Biochemist: The target is beta-L-arabinobiosidase (HypBA2) from Bifidobacterium longum subsp. longum, possibly just one domain, and the binder is an antibody Fv.

Target sequence: TNVDSASKSTTNVAKDADVTGTTYAEKDTNYPAKNAVDGKTVMESFWGTKGSENKTDTLNIKFKDGKQKIDDIRLYFYQSSSSQTISGYAEPANYKLEYQKDDGTWAPIADQVRTPNYAGANYNRIQFTPVETTTIRVTFTPQAGMAVGVKEIEAYNT

Starting antibody: VH: QVQLVQSGAEVKKPGASVKVSCKAFGYTFTGHYLHWVRQAPGQGLEWVGWINPDSGDTNYAQKFQGRVTMTRDTSISTAYMELSRLRSDDTAVYYCARVRWGYDAFDIWGQGTMVTVSS VL: DIQMTQSPSSVSASVGDRVTIACRASESISSYLNWYQQRPGKAPQLLIYAASRLQSGVPSRFSGSGSGTDFTLTINSLQPEDFATYYCQQSWYYPWTFGGGTKLEIK

In silico complex, binder last:
């Protein structure tokens, strides 16, 4: 049965989230993690891992309003172009999406449908079986010789 | 139905090259990475690498760097793995496998291609 | 590279038995641990993904557990068709690596 559209939220619950616990965060980059949750998807506002020697880097998103029900995550990657002064960024080779359970342990988000299935160069929509959680994290494996830039991560209950 | 169909068995001499094909059916070929995994007779499974069929980007296990080349032809939904300078210890069944995104598991496997390298 | 240690390397069991296979990662892989069944002469088939989730069409007598570094595959009430080799595999970080396999043989 179709649910009335008024029962769904259009609120991005990741906006202004606490990004404490993000690897290669503000002290190690000119493009701090807060840029991924500031509500801006434009090229000058991204979290960037250029210079990181970590094999992977993890963006940690603790929702500002506590436990939320979510079923839809949107990831926007920064991609360098020849006409830009900010070089060395491409979409990751892989990203892993997890939520924190009540006991503090982490689990992969169930039944993901990714559009596109691979890491798309800019916009990625991930729909899934709803979870109730205070915190999500995304772990990125960069392409060889590249860094990962995240313009925004959004989370919704749709 | 989703499936991966590979080319037939190959017998090669040391020093030669082999190129194995993997044709995808029943899903959007460019929407999933394809991985290659091999298995020597009576042995376990060994990851060779992957190709992103959309971009053509690849990632190879260090053991195979310089000897393996993975390519694809999106017009016929087919991926290829070429292994050069073959040695007797390259004798194995070579599998292509599709990744299920989210969990990163091999949910669909090709039937395998036996490559025998003998003098 | 993340090393996957699988034990035992072989096990002999009877139909109806409960069999447990262990897999240990050399470093934490969260829950990105998959189990495959391989029958002789056939390609591997996915049984368990994300440590504990059953692939569609796999009988419920198979179950997986664990997180971090220590994982277990359990087969309850072993059936004749379960005689095969089982592999664990981590998908946390490249290169993706497999355990050495466990051959399950009829006693």

Where is the site?

Structural biologist: It spans strands bearing A93, N94, K96, E98, P108 and R114, and loops bearing K55, D111, Q112, N117 and Y118. Target residues have no prefix, while H: and L: mark the heavy and light chains, each numbered sequentially. Initially, H:Y33 and H:W101 lie against Y118, H:D104 forms a salt bridge with K96, and L:Y32 and L:W92 flank that lysine. All structures and binding changes here are computed predictions, not observations.

Biochemist: In the first round, do H:D54→N and H:D57→N compromise recognition of the target?

Structural biologist: No, predicted recognition is essentially unaffected, so the start remains the running best. Neither CDR-H2 aspartate has a steady partner, and of their uncharged replacements only H:N54 grazes the target, at N117. New hydrogen bonds elsewhere, to D111 and R137, bring no evident benefit.

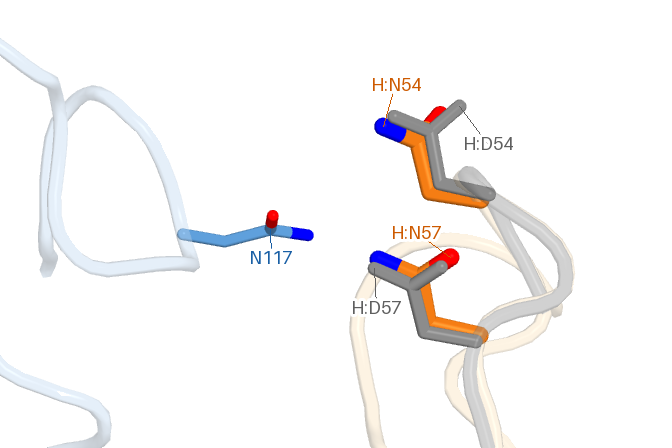
H:D54→N and H:D57→N near N117, with the old binder overlaid on the new pose, old side chains gray, new ones orange and target residues blue. Only one of the repeated predictions is pictured each time, with dashes for its possible hydrogen bonds; the discussion ignores those that don't recur across predictions.

Biochemist: Rate H:G31→S with H:D54→N: helps, hurts, or neutral?

Structural biologist: Hurts, by prediction, and both are dropped. H:S31 in CDR-H1 turns a glancing contact with N117 into a backbone hydrogen bond, and H:N54 newly rests against Y118 and hydrogen-bonds to it. H:Y103 loses A110, but these mostly added contacts don't explain the decline.

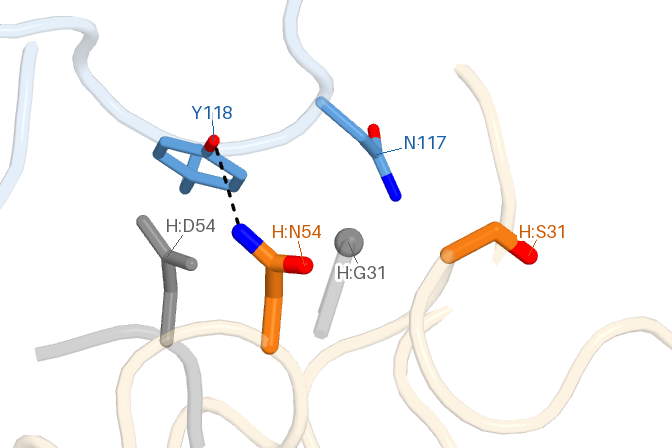
H:G31→S and H:D54→N beside N117 and Y118.

Biochemist: Is this binder improved by H:Y33→F, H:G102→A and L:W96→Y?

Structural biologist: It appears so in the model, and this becomes the running best. H:F33 in CDR-H1 stays against Y118 without the hydroxyl. In CDR-H3, alanine adds a methyl and settles against Q112, which glycine only brushed. L:Y96 in CDR-L3 just reaches N94 and K96, where tryptophan had no steady contact. L:R53 gains a salt bridge to D111, while H:D104 loses its own to K96. A snugger fit may be responsible, but no single change can take the credit.

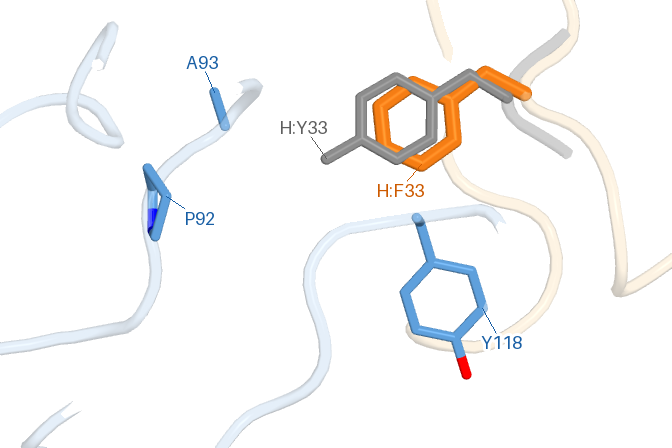
H:Y33→F with P92, A93 and Y118.

Biochemist: Do H:F33→Y, H:D54→N and H:A102→G compromise recognition?

Structural biologist: Yes, predicted recognition is slightly compromised, so none is kept. H:Y33 trades packing against Y118 for a hydrogen bond to the A93 backbone, and H:G102 only skims Q112 and its surroundings. H:N54 holds Y118 as the aspartate does in the running best, so lost packing is the likelier cost.

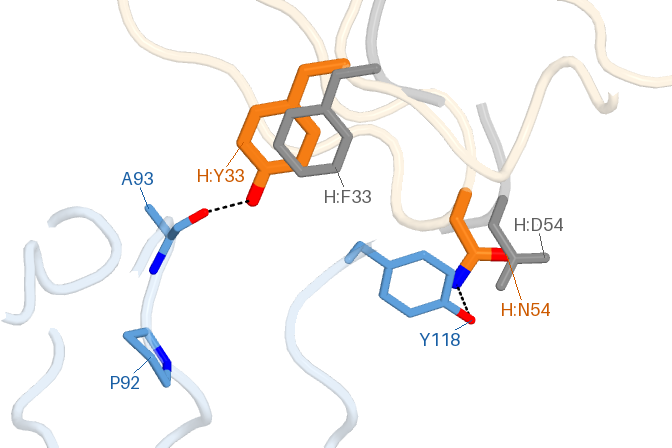
H:F33→Y and H:D54→N with P92, A93 and Y118.

Biochemist: How would you rate H:W101→H alone?

Structural biologist: It hurts predicted binding badly and is discarded. The CDR-H3 tryptophan lies across N117 and Y118, whereas with histidine the antibody cannot be placed reliably. The smaller ring may cover that loop less well here, but there are no trustworthy new contacts to compare.

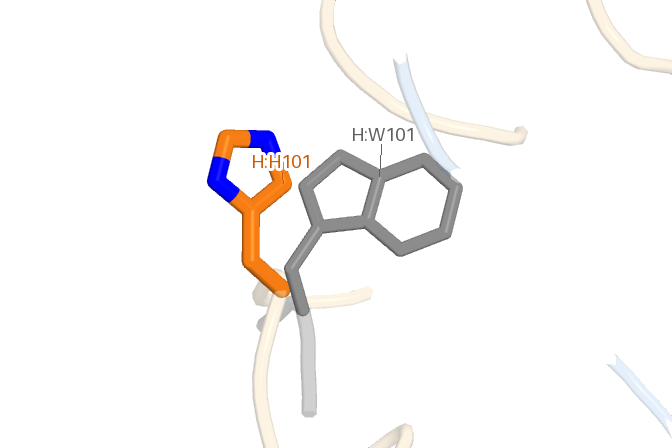
H:W101→H, with the old binder overlaid on the new pose and no target residues drawn.

Biochemist: Is the binder improved by H:H32→Y together with H:W101→H?

Structural biologist: It appears not; predicted binding hardly changes, and the running best stands. H:H101 meets R114 and N117 instead of N117 and Y118, and a salt bridge from L:E27 to K55 appears as the one to D111 goes. Comparison with the previous round suggests that H:Y32 in CDR-H1 makes H:H101 tolerable. Its own contact doesn't show how, since it only grazes N117, like its predecessor.

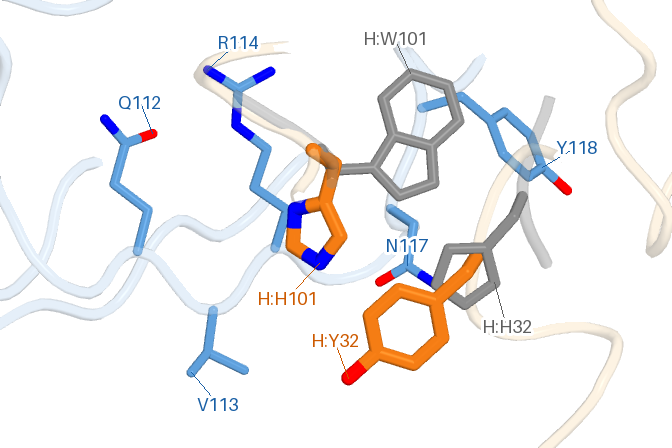
H:H32→Y and H:W101→H with R114, N117 and Y118.

Biochemist: Does recognition suffer with H:N52→H and H:D54→N?

Structural biologist: Yes, it is predicted to suffer, and neither stays. H:H52 in CDR-H2 goes from brushing Y118 to leaning on it and hydrogen-bonding to N117. However, H:N54 gives up the aspartate's hydrogen bond and packing with Y118, and the light chain loses bonds to D111 and K96. Those losses may outweigh the gains.

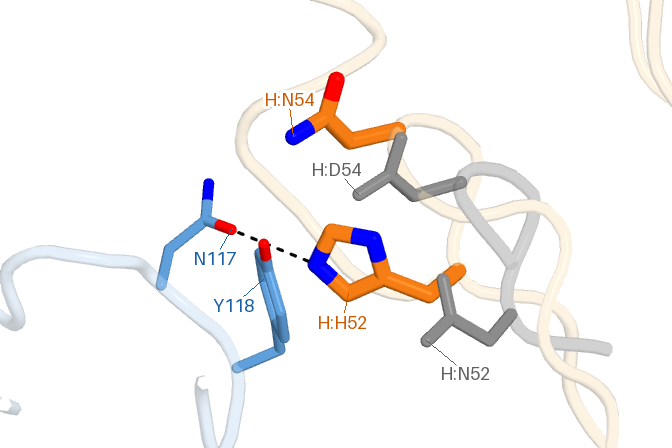
H:N52→H and H:D54→N beside N117 and Y118.

Biochemist: Rate H:W101→Y with L:Y93→T: helps, hurts, or neutral?

Structural biologist: Helps, according to the model, giving a new running best. H:Y101 keeps the tryptophan's contacts with N117 and Y118, adds packing against R114 and hydrogen-bonds to that residue's backbone. An aromatic ring with a hydroxyl plausibly suits this polar patch. In CDR-L3, the smaller L:T93 largely withdraws from K55, T56 and T141, while neighboring L:Y94 gains a backbone hydrogen bond to K55. Either change could be responsible.

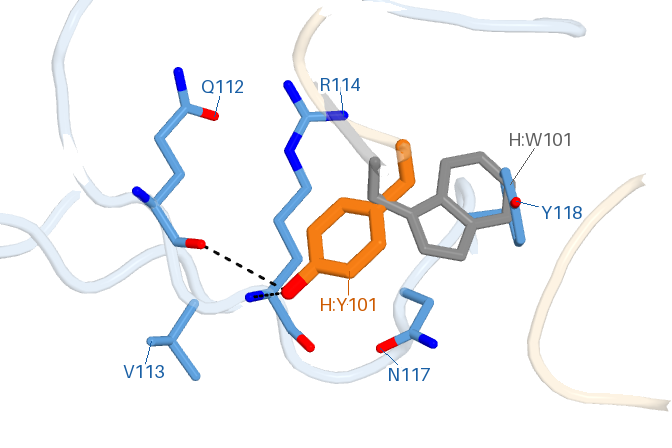
H:W101→Y with R114, N117 and Y118.

Biochemist: Is this binder improved by H:H32→Y, H:F33→Y and H:Y101→H?

Structural biologist: It appears not; computed binding is level, so nothing carries forward. H:Y32 turns a faint contact with N117 into packing and a hydrogen bond, and H:T30, H:N52 and H:D54 engage Y118. That may offset H:H101 releasing R114 and H:Y33 losing its backbone bond to Y118.

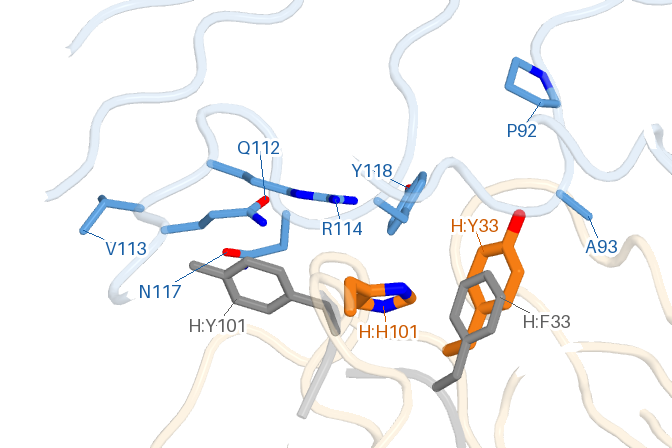
H:Y101→H and H:F33→Y with A93, R114, N117 and Y118.

Biochemist: Does H:F33→Y by itself compromise recognition?

Structural biologist: No, modelled recognition is about the same, and phenylalanine stays. Either ring rests against Y118. The backbone bond to Y118 disappears, as do bonds elsewhere to R114 and D111, while L:D1 gains a salt bridge to K55. On balance, the hydroxyl seems to matter little in this background.

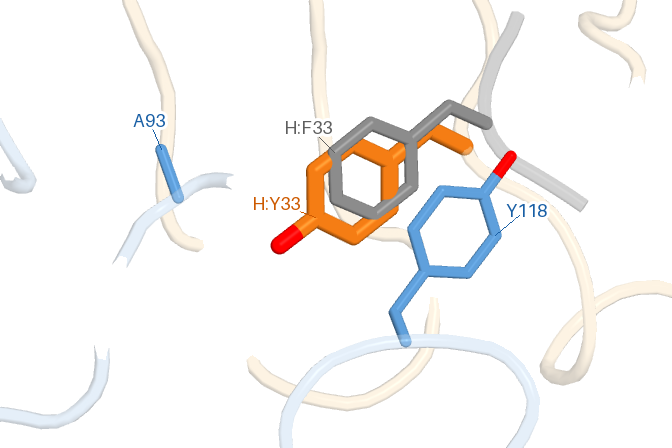
H:F33→Y with A93 and Y118.

Biochemist: How do H:G31→S, H:H32→Y and H:Y101→H rate?

Structural biologist: Neutral in the prediction, leaving the running best in place. H:S31 loses glycine's backbone bond to N117, and H:H101 lets go of R114. Closer contact of H:Y32 with N117, and of H:N52 and H:D54 with Y118, may compensate.

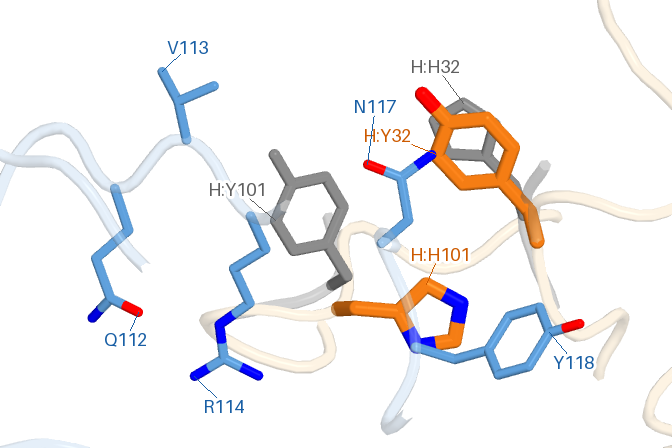
H:Y101→H and H:H32→Y with R114, N117 and Y118.

Biochemist: Is the binder improved by H:H32→Y, H:D57→N and H:Y101→H?

Structural biologist: It appears not; expected binding scarcely moves, and the set is not adopted. H:N57 hydrogen-bonds to Q143, which the aspartate only grazed, and H:Y32 closes onto N117. H:H101 again keeps N117 and Y118 but loses R114, so gains and losses seem to cancel.

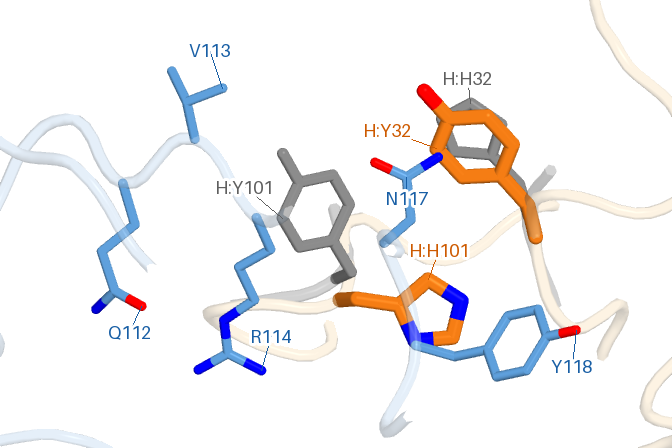
H:Y101→H and H:H32→Y near Q112, R114, N117 and Y118.

Biochemist: Do H:N52→H and H:Y101→H compromise recognition?

Structural biologist: No, predicted recognition is unaffected, and the running best holds. H:H52 sets its ring against Y118, where asparagine had no lasting contact. H:H101 loses R114, but H:A102 picks it up and H:Y103 bonds to the Q112 backbone, perhaps making up the difference.

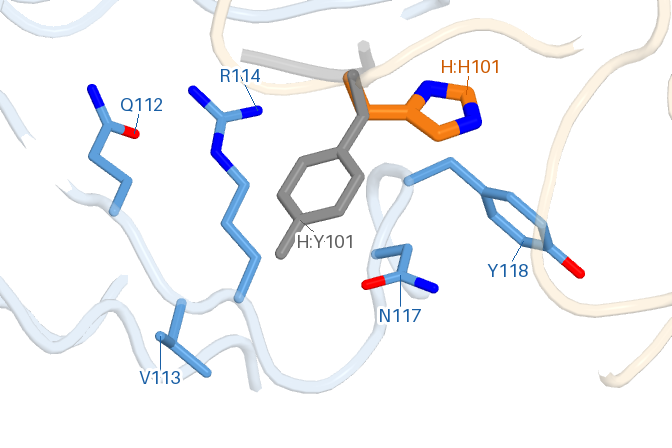
H:Y101→H with Q112, R114, N117 and Y118.

Biochemist: Rate H:H32→Y, H:D57→N, H:V99→I and H:Y101→H: helps, hurts, or neutral?

Structural biologist: Helps slightly, by prediction, and all four enter the running best. Faint contacts firm up as H:Y32 lies against N117 and H:N57 bonds to Q143. H:H101 retains N117 and Y118 without R114, and H:D104 regains its salt bridge to K96. Only H:V99→I in CDR-H3 separates this from an earlier neutral trio. Isoleucine has no steady target contact, whereas valine brushed Y118, so its effect may be indirect, perhaps through the loop's shape.

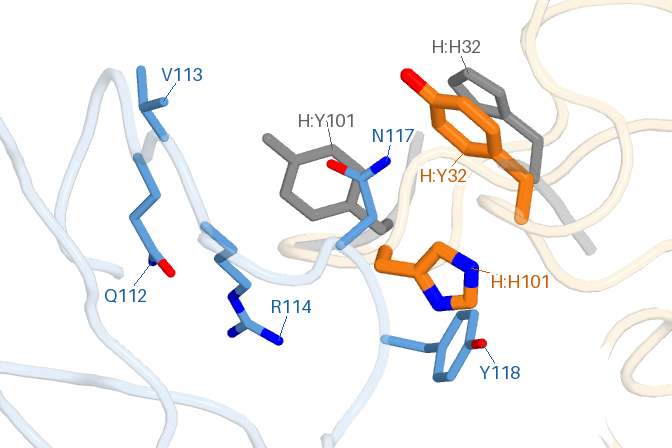
H:Y101→H and H:H32→Y beside R114, N117 and Y118.

Biochemist: Which design is best overall?

Structural biologist: That one, which has a confidently modelled interface and is predicted to bind far better than the start. It carries H:H32→Y, H:Y33→F, H:D57→N, H:V99→I, H:W101→H, H:G102→A, L:Y93→T and L:W96→Y.

Final antibody: VH: QVQLVQSGAEVKKPGASVKVSCKAFGYTFTGYFLHWVRQAPGQGLEWVGWINPDSGNTNYAQKFQGRVTMTRDTSISTAYMELSRLRSDDTAVYYCARIRHAYDAFDIWGQGTMVTVSS VL: DIQMTQSPSSVSASVGDRVTIACRASESISSYLNWYQQRPGKAPQLLIYAASRLQSGVPSRFSGSGSGTDFTLTINSLQPEDFATYYCQQSWTYPYTFGGGTKLEIK

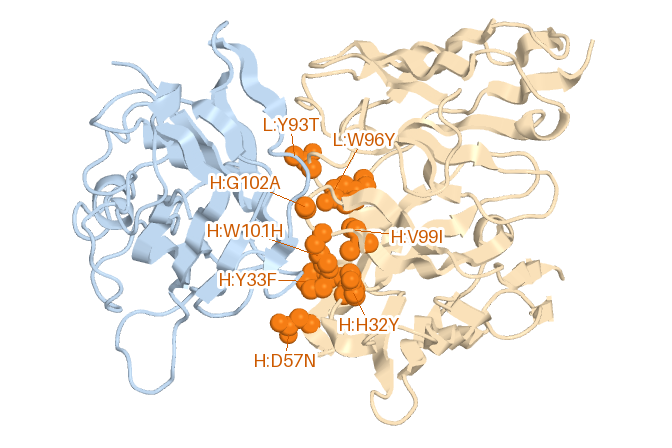
The whole final complex, with the target pale blue, the binder pale orange and side chains that differ from the start as orange spheres.

Biochemist: What does this target want from a binder?

Structural biologist: The predictions favor rings around N117 and Y118: tyrosine at H:32, phenylalanine or tyrosine at H:33, and tyrosine or a suitably accompanied histidine at H:101. The other anchor is K96, flanked by L:Y32 and L:W92 and paired with acidic H:D104, while basic L:R53 meets D111, though these four binder residues are never varied. The favored combinations also include a small alanine at H:102 against Q112, isoleucine at H:99, and hydrogen-bonding side chains at H:57 and L:96 for Q143 and N94.

They argue against introducing histidine at H:101 as a lone replacement for tryptophan. They also lean toward keeping aspartate at H:54, since every set with asparagine there is level or worse, although that change never comes alone. Extra contacts are not enough: they favor designs in which gains are not offset by losses elsewhere on the site.